Side-chain swaps in a minibinder against UPF0235 protein Krac_12052

An arginine at the end of a loop rich in glycine and threonine was the landmark of this site on the bacterial UPF0235 protein Krac_12052. An 88-residue helical minibinder was modelled against that loop and the strands beside it. All structures and binding effects described here were predicted by computation, and none was measured.

Target sequence: MQVPVRVIPRSNRNTLEWEEGAIKARLTAPPVDGAANAALIALLAETLSLPKRAITLIRGTTGRQKIVEIEGLEQVEIIQRLSASSQKKQ

Starting binder sequence: DISRELLIEFTELYIRFSKFLLKNVEGEDKERAERYLAKLTDILEKVEAAQGDEAAVEELEKQFYEVQDAMEKENPKEADEFFRKIDQ

Predicted complex (target, then binder):
Amino acid sequence: MQVPVRVIPRSNRNTLEWEEGAIKARLTAPPVDGAANAALIALLAETLSLPKRAITLIRGTTGRQKIVEIEGLEQVEIIQRLSASSQKKQ
Amino acid sequence: DISRELLIEFTELYIRFSKFLLKNVEGEDKERAERYLAKLTDILEKVEAAQGDEAAVEELEKQFYEVQDAMEKENPKEADEFFRKIDQ
């Protein structure tokens, strides 16, 4: 399914959360080149327990507002796994 | 695809970014910012009018992201400056 992502670069830590119909992705990476995109894909794959190939950047290659395709999960499962990842931090 | 409401919010944000560019750049960069502002304004008007028309919203989404990507690629320092204030 296609999911909007809002990237906040230069953050203190890598985090993902669901907020207002989109994934909010805080990345430590700067917003330049492909590094932020690779970091986003890796963070999504790890957090959602999916292979990296299941996550494709569809729109927003160089911009902060992106759309990703996530294969193998529905929205409710994505939200649940993002929530679970947050709780482990405590 | 993203919701029409979210596309409106994104388009309004990048209109503000284009106005920021117009105040901070000159010459060819200013001319490009003027064209982006005009395009984003056109997108906003059309997406506001496209309620219930999923195909129109999807096409306008594609156009928005093309403008967003060009603006941030061409103006990386200005984008960092503008969005730092927003991302708080």

That arginine, the target's Arg64, formed salt bridges with the binder's Glu72 and Asp80. The binder's third helix laid Tyr65 across the target's strands and set Gln68 and Asp69 along the loop, while its Ile2, Leu6 and Phe10 lay against the target's Pro4, Gln65 and Ile67. This starting design served as the first running best.

1. Glutamate in place of Gln68, on the binder's third helix, was predicted to hurt binding severely. The glutamine had rested against the target's Gly63 and Gln65 and hydrogen-bonded to the backbone of the latter. With glutamate, the binder could not be placed reliably on the target. The two side chains are nearly the same shape, so the likely problem was a negative charge pressed close to the target's backbone. The swap was dropped.

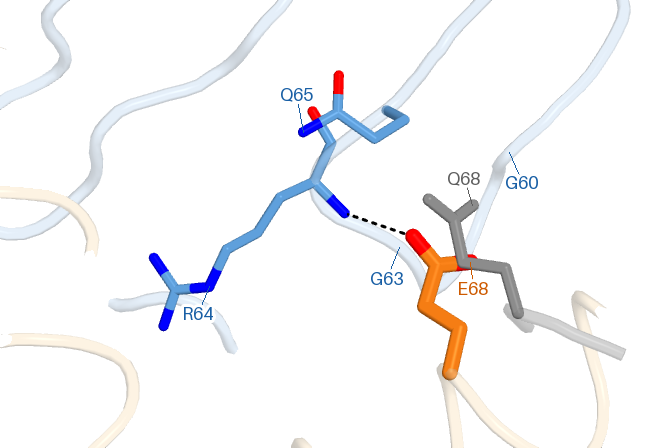
Glutamate in place of binder Gln68 near target Gly63, Arg64 and Gln65, with the old side chain in gray, the new one in orange and target residues in blue. The close-ups each come from a single predicted structure, whose polar contacts are dashed; a bond that most other predictions lack is treated as absent in the text.

2. Glutamine in place of Ala79, on the binder's fourth helix, appeared to leave predicted affinity far lower. The alanine had only grazed the target's Arg64, and the variant had no dependable bound arrangement to inspect. One plausible reading was that a larger side chain crowded the space around that arginine. Alanine stayed.

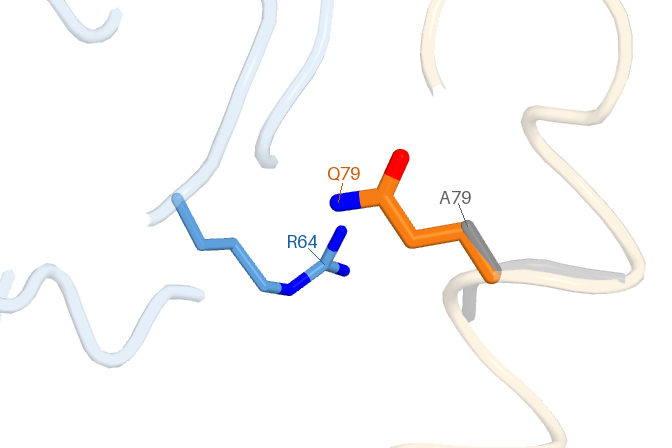
Glutamine in place of binder Ala79 beside target Arg64, with the variant laid onto the earlier design's pose.

3. Relative to the running best, a binder with phenylalanine in place of Tyr65 was predicted to bind better. Either ring, projecting from the third helix, lay against the target's Arg59, Gly60, Gln65, Lys66 and Ile67. The tyrosine hydroxyl had shown no hydrogen bond to the target, so removing it may have spared the cost of burying an unpaired polar group. Although the backbone of binder Asp69 lost a hydrogen bond to target Thr62, this design became the running best.

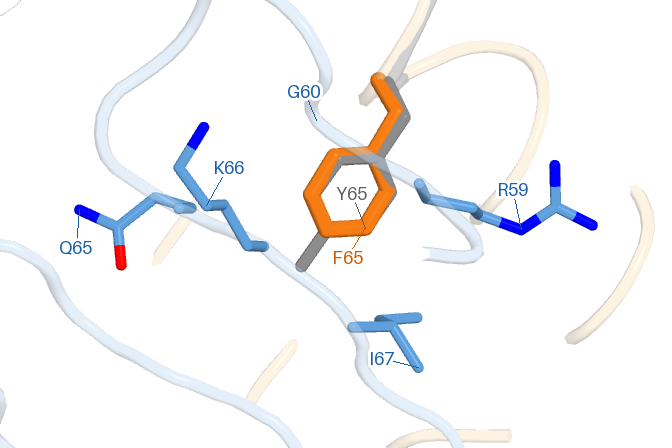
Phenylalanine in place of binder Tyr65 among target Arg59, Gly60, Gln65, Lys66 and Ile67.

4. With serine in place of Asp29, the modelled binder gripped the target about as well as before. Neither residue at this second-helix position made lasting contact with the target, which probably explained the indifference. Binder Asp69 regained its backbone hydrogen bond to target Thr62 without evident benefit, and the swap was not kept.

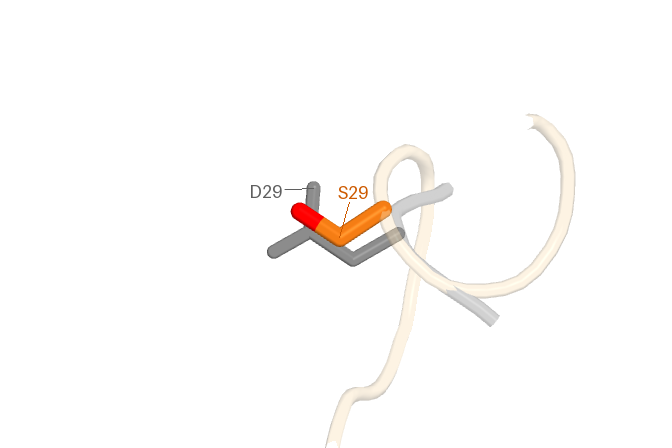
Serine in place of binder Asp29, with no target residue near enough to be drawn.

5. When threonine was put in place of Gln68 in the running best, predicted binding declined steeply. Threonine held neither the packing against target Gly63 and Gln65 nor the backbone hydrogen bond, presumably because its short, branched side chain could not reach. Binder Leu6 also came away from target Pro4, and binder Asp69 traded packing against target Thr62 for hydrogen bonds to it. Glutamine was retained.

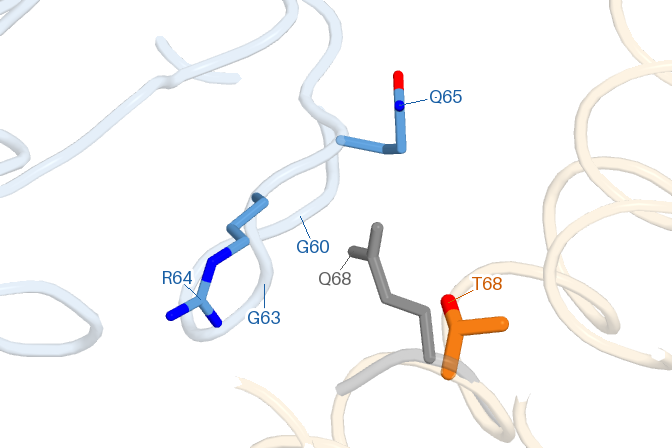
Threonine in place of binder Gln68 near target Gly60, Gly63, Arg64 and Gln65.

6. Tryptophan in place of the binder's Ala79 seemed, by computation, to hurt binding badly. The large ring pressed against the target's Pro31 and Arg64, but binder Glu72 and Asp80 both lost their salt bridges to that arginine, while binder Asp87 picked one up. Binder Tyr14 also parted from target Gln65. As with glutamine here, added bulk probably disturbed the arginine's surroundings, and the swap was discarded.

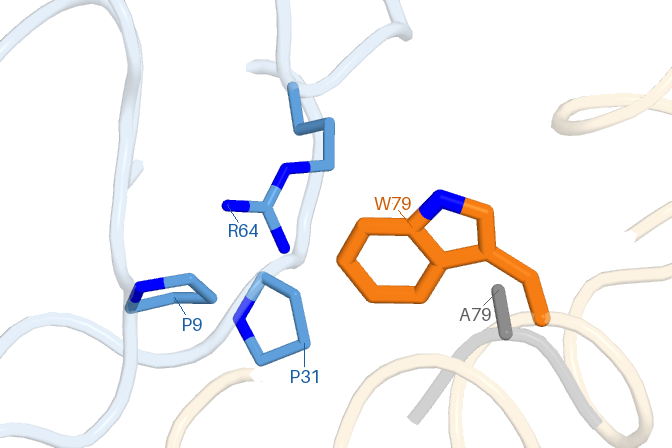
Tryptophan in place of binder Ala79 near target Pro9, Pro31 and Arg64.

7. It appeared that tryptophan in place of Phe10, on the binder's first helix, left predicted affinity higher. Phenylalanine had leaned on the target's Gln65, and the larger ring kept that contact while reaching target Pro4. Proline rings pack well against aromatic faces, which may have accounted for the gain. The backbone hydrogen bond from binder Asp69 to target Thr62 also returned. Trp10 joined Phe65 in the running best.

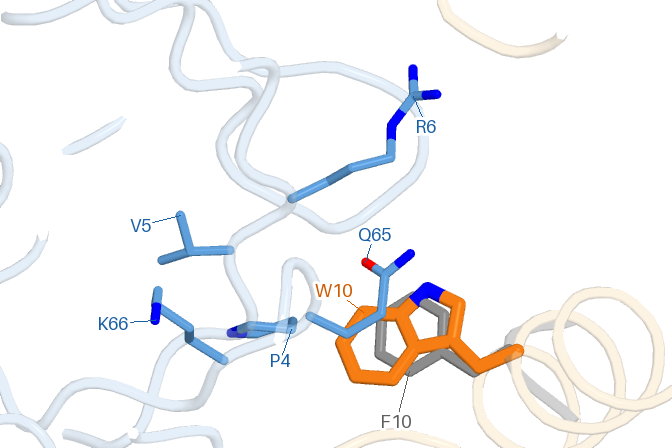
Tryptophan in place of binder Phe10 near target Pro4, Val5, Arg6, Gln65 and Lys66.

8. Compared with the running best, a binder with serine in place of Asp1 and valine in place of Ile86 was expected to bind better. The first residue hydrogen-bonded to target Gln2 through its backbone both before and after. On the fourth helix, valine just brushed target Arg6, where isoleucine had made no persistent contact. These small differences did not explain the gain, and neither swap could be credited alone. Both were carried forward.

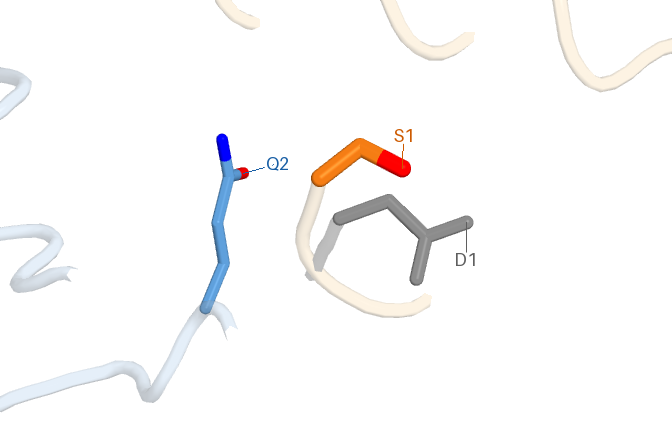
Serine in place of binder Asp1 beside target Gln2.

9. With methionine in place of Gln68, the binder's predicted grip was about the same. Methionine gave up the hydrogen bond to the backbone of target Gln65 but still lay against that residue and target Gly63, while binder Asp69 rearranged its hydrogen bonding to target Thr62. Set beside glutamate and threonine, this suggested that a long, uncharged side chain mattered more here than the hydrogen bond. The running best kept glutamine.

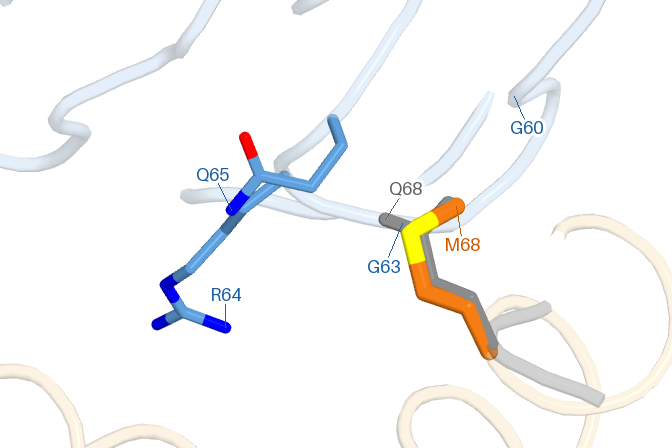
Methionine in place of binder Gln68 near target Gly60, Gly63, Arg64 and Gln65.

10. When histidine was introduced in place of Ile2, in the binder's opening loop, computed binding declined. Isoleucine had nestled against the target's Pro4 and Ile67, whereas histidine only skimmed target Gly21. Binder Ser1 lost its hydrogen bond to target Gln2, though binder Trp10 gained one to target Gln65. The polar ring was probably a poor match for this hydrophobic patch, and it was not adopted.

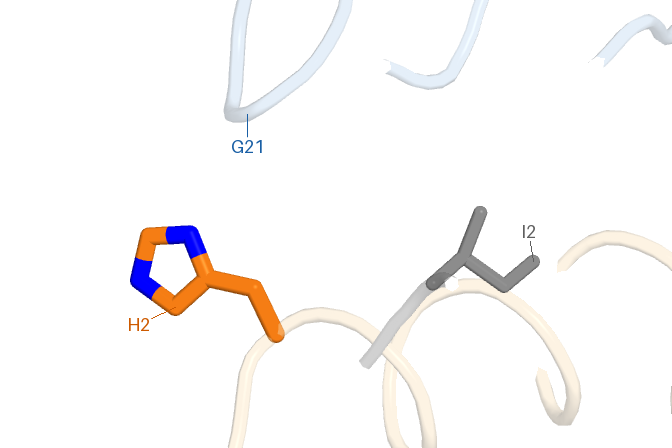
Histidine in place of binder Ile2 near target Gly21, with the old binder laid onto the new pose.

11. Glutamine in place of the binder's Phe65, together with methionine in place of its Gln88, was predicted to hurt binding. The new glutamine still touched target Arg59 and hydrogen-bonded to the backbone of target Gly60 and Gln65, but the ring's broad packing was gone. Binder Trp10 replaced Ile2 against target Ile67, binder Phe64 met target Gln65, and binder Ser1 let go of target Gln2. Binder position 88 stayed clear of the target, making the lost ring the likelier cause, though the swaps were not separated. Neither was kept.

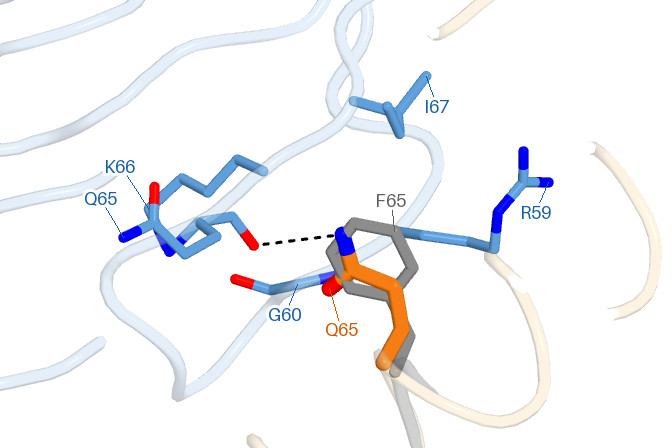
Glutamine in place of binder Phe65 among target Arg59, Gly60, Gln65, Lys66 and Ile67.

12. Tyrosine in place of both Leu6 and Phe65 in the binder seemed to leave modelled affinity far lower. On the first helix, Tyr6 abandoned leucine's contact with target Pro4 and lay against target Glu20 and Gly21, hydrogen-bonding to their backbone. Binder Tyr65 touched the same residues as phenylalanine. Design 3 had favored phenylalanine there, but this pair alone could not apportion the loss. The running best was unchanged.

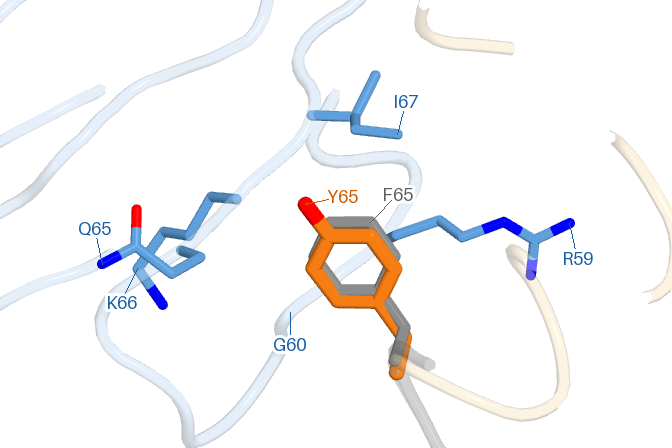
Tyrosine in place of binder Phe65 among target Arg59, Gly60, Gln65, Lys66 and Ile67.

13. Relative to the running best, a binder with glutamate in place of Asp69 was predicted to bind about equally well. Aspartate had fitted against the target's loop, hydrogen-bonding to the backbone of Thr61 and Gly63, and the longer glutamate kept only packing against Thr62. New contacts elsewhere may have compensated: binder Gln68 hydrogen-bonded to the backbone of target Thr62, and binder Trp10 and Phe64 added interactions with target Gln65. Aspartate remained.

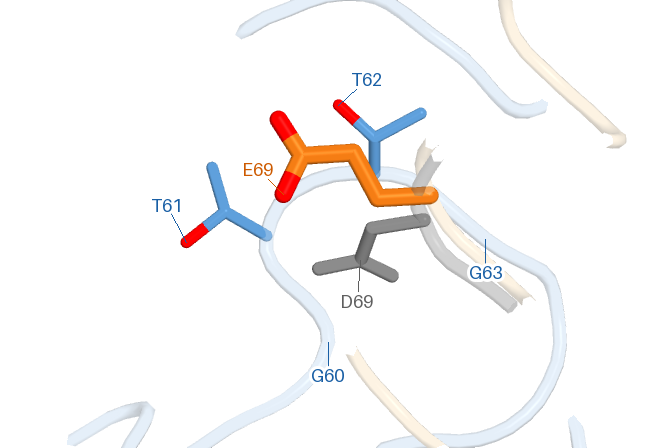
Glutamate in place of binder Asp69 beside target Gly60, Thr61, Thr62 and Gly63.

14. With methionine in place of Ile2, the binder held the target about as firmly in the prediction. Methionine kept the contact with target Ile67 but not Pro4, and binder Trp10 gained one with target Val5. The contrast with histidine suggested that hydrophobic character counted for more than exact shape. Isoleucine stayed.

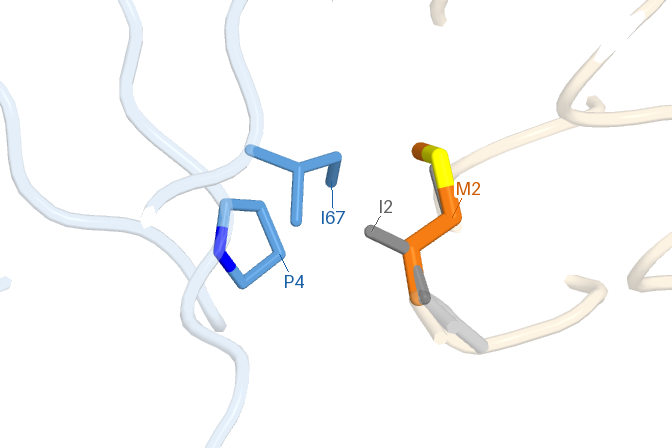
Methionine in place of binder Ile2 near target Pro4 and Ile67.

15. When serine was put in place of both Phe64 and Asp69 on the binder's third helix, predicted binding declined. Ser69 kept only its backbone hydrogen bond to target Thr62. Binder Phe65 lost target Gly60, while binder Gln68 lost target Gly63 and bonded to the side chain of target Gln65 instead of its backbone. A looser hold on the loop was one possible cause. Position 64 had no stable target contact with either residue, but its ring might have supported the binder's fold, so the loss could not be assigned. Both swaps were dropped.

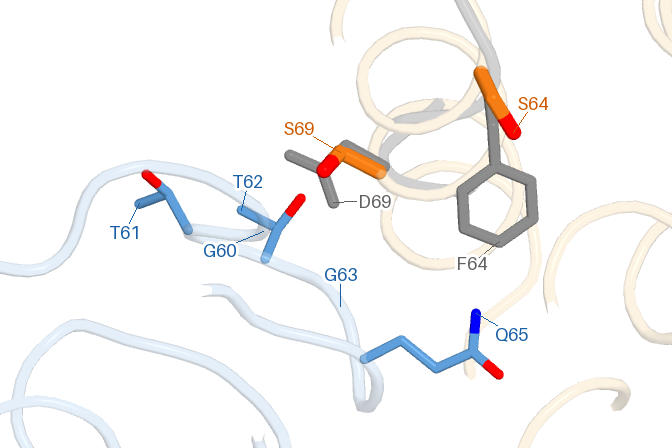
Serine in place of binder Asp69 and Phe64 near target Gly60, Thr61, Thr62, Gly63 and Gln65.

16. Tyrosine in place of the binder's Leu6, this time alone, was computed to hurt binding. It again left target Pro4, now resting against target Gly21 and Ala22 and hydrogen-bonding to the backbone of target Glu20 and Ala22. These bonds, and a new one from binder Trp10 to target Gln65, apparently did not repay the loss of leucine's compact fit. The decline was smaller than in design 12, consistent with both swaps having contributed there. Leucine was retained.

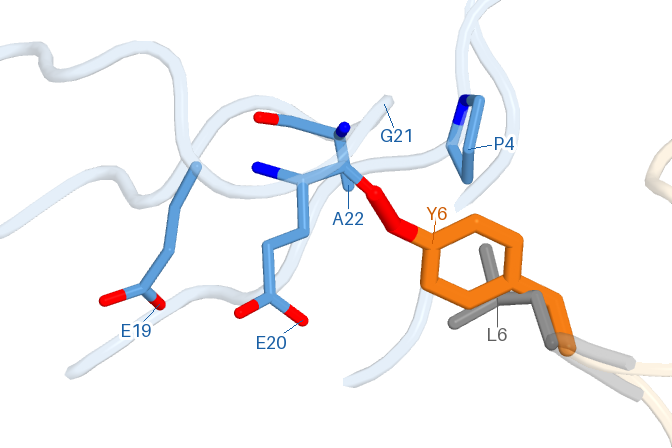
Tyrosine in place of binder Leu6 near target Pro4, Glu19, Glu20, Gly21 and Ala22.

The overall best was design 8, carrying Ser1, Trp10, Phe65 and Val86. It was predicted to bind far better than the start, and its interface was modelled with confidence.

Final binder sequence: SISRELLIEWTELYIRFSKFLLKNVEGEDKERAERYLAKLTDILEKVEAAQGDEAAVEELEKQFFEVQDAMEKENPKEADEFFRKVDQ

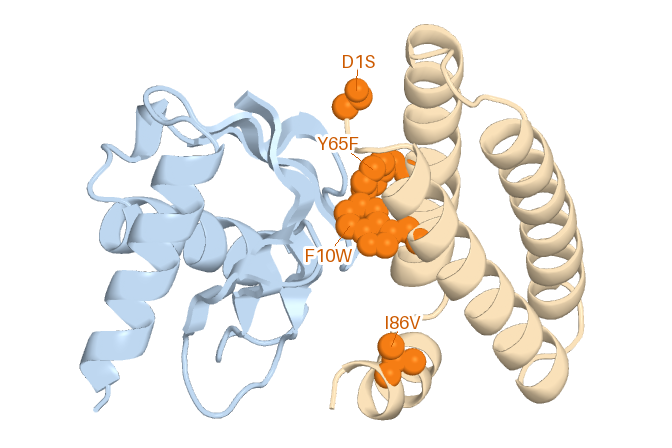
The whole final complex, with the target in pale blue, the binder in pale orange and the side chains that differ from the start as orange spheres.

Over the target's strands, the predictions favored hydrophobic packing: phenylalanine at binder position 65, tryptophan at 10, leucine at 6, and isoleucine or methionine at 2. Along the target's loop, they favored a long, uncharged glutamine or methionine at binder position 68 and accepted either aspartate or glutamate at 69. Binder Ser1 and Val86 were favored as a pair, for unclear reasons.

Around the target's Arg64, the preferred binder kept a small alanine at 79 and salt bridges from Glu72 and Asp80, although those acids were never swapped, nor was binder Glu61 opposite target Arg59. The predictions argued against bulk at binder position 79, a negative charge or a short branched side chain at 68, and polar groups at 2, 6 and 65, even where they offered new hydrogen bonds.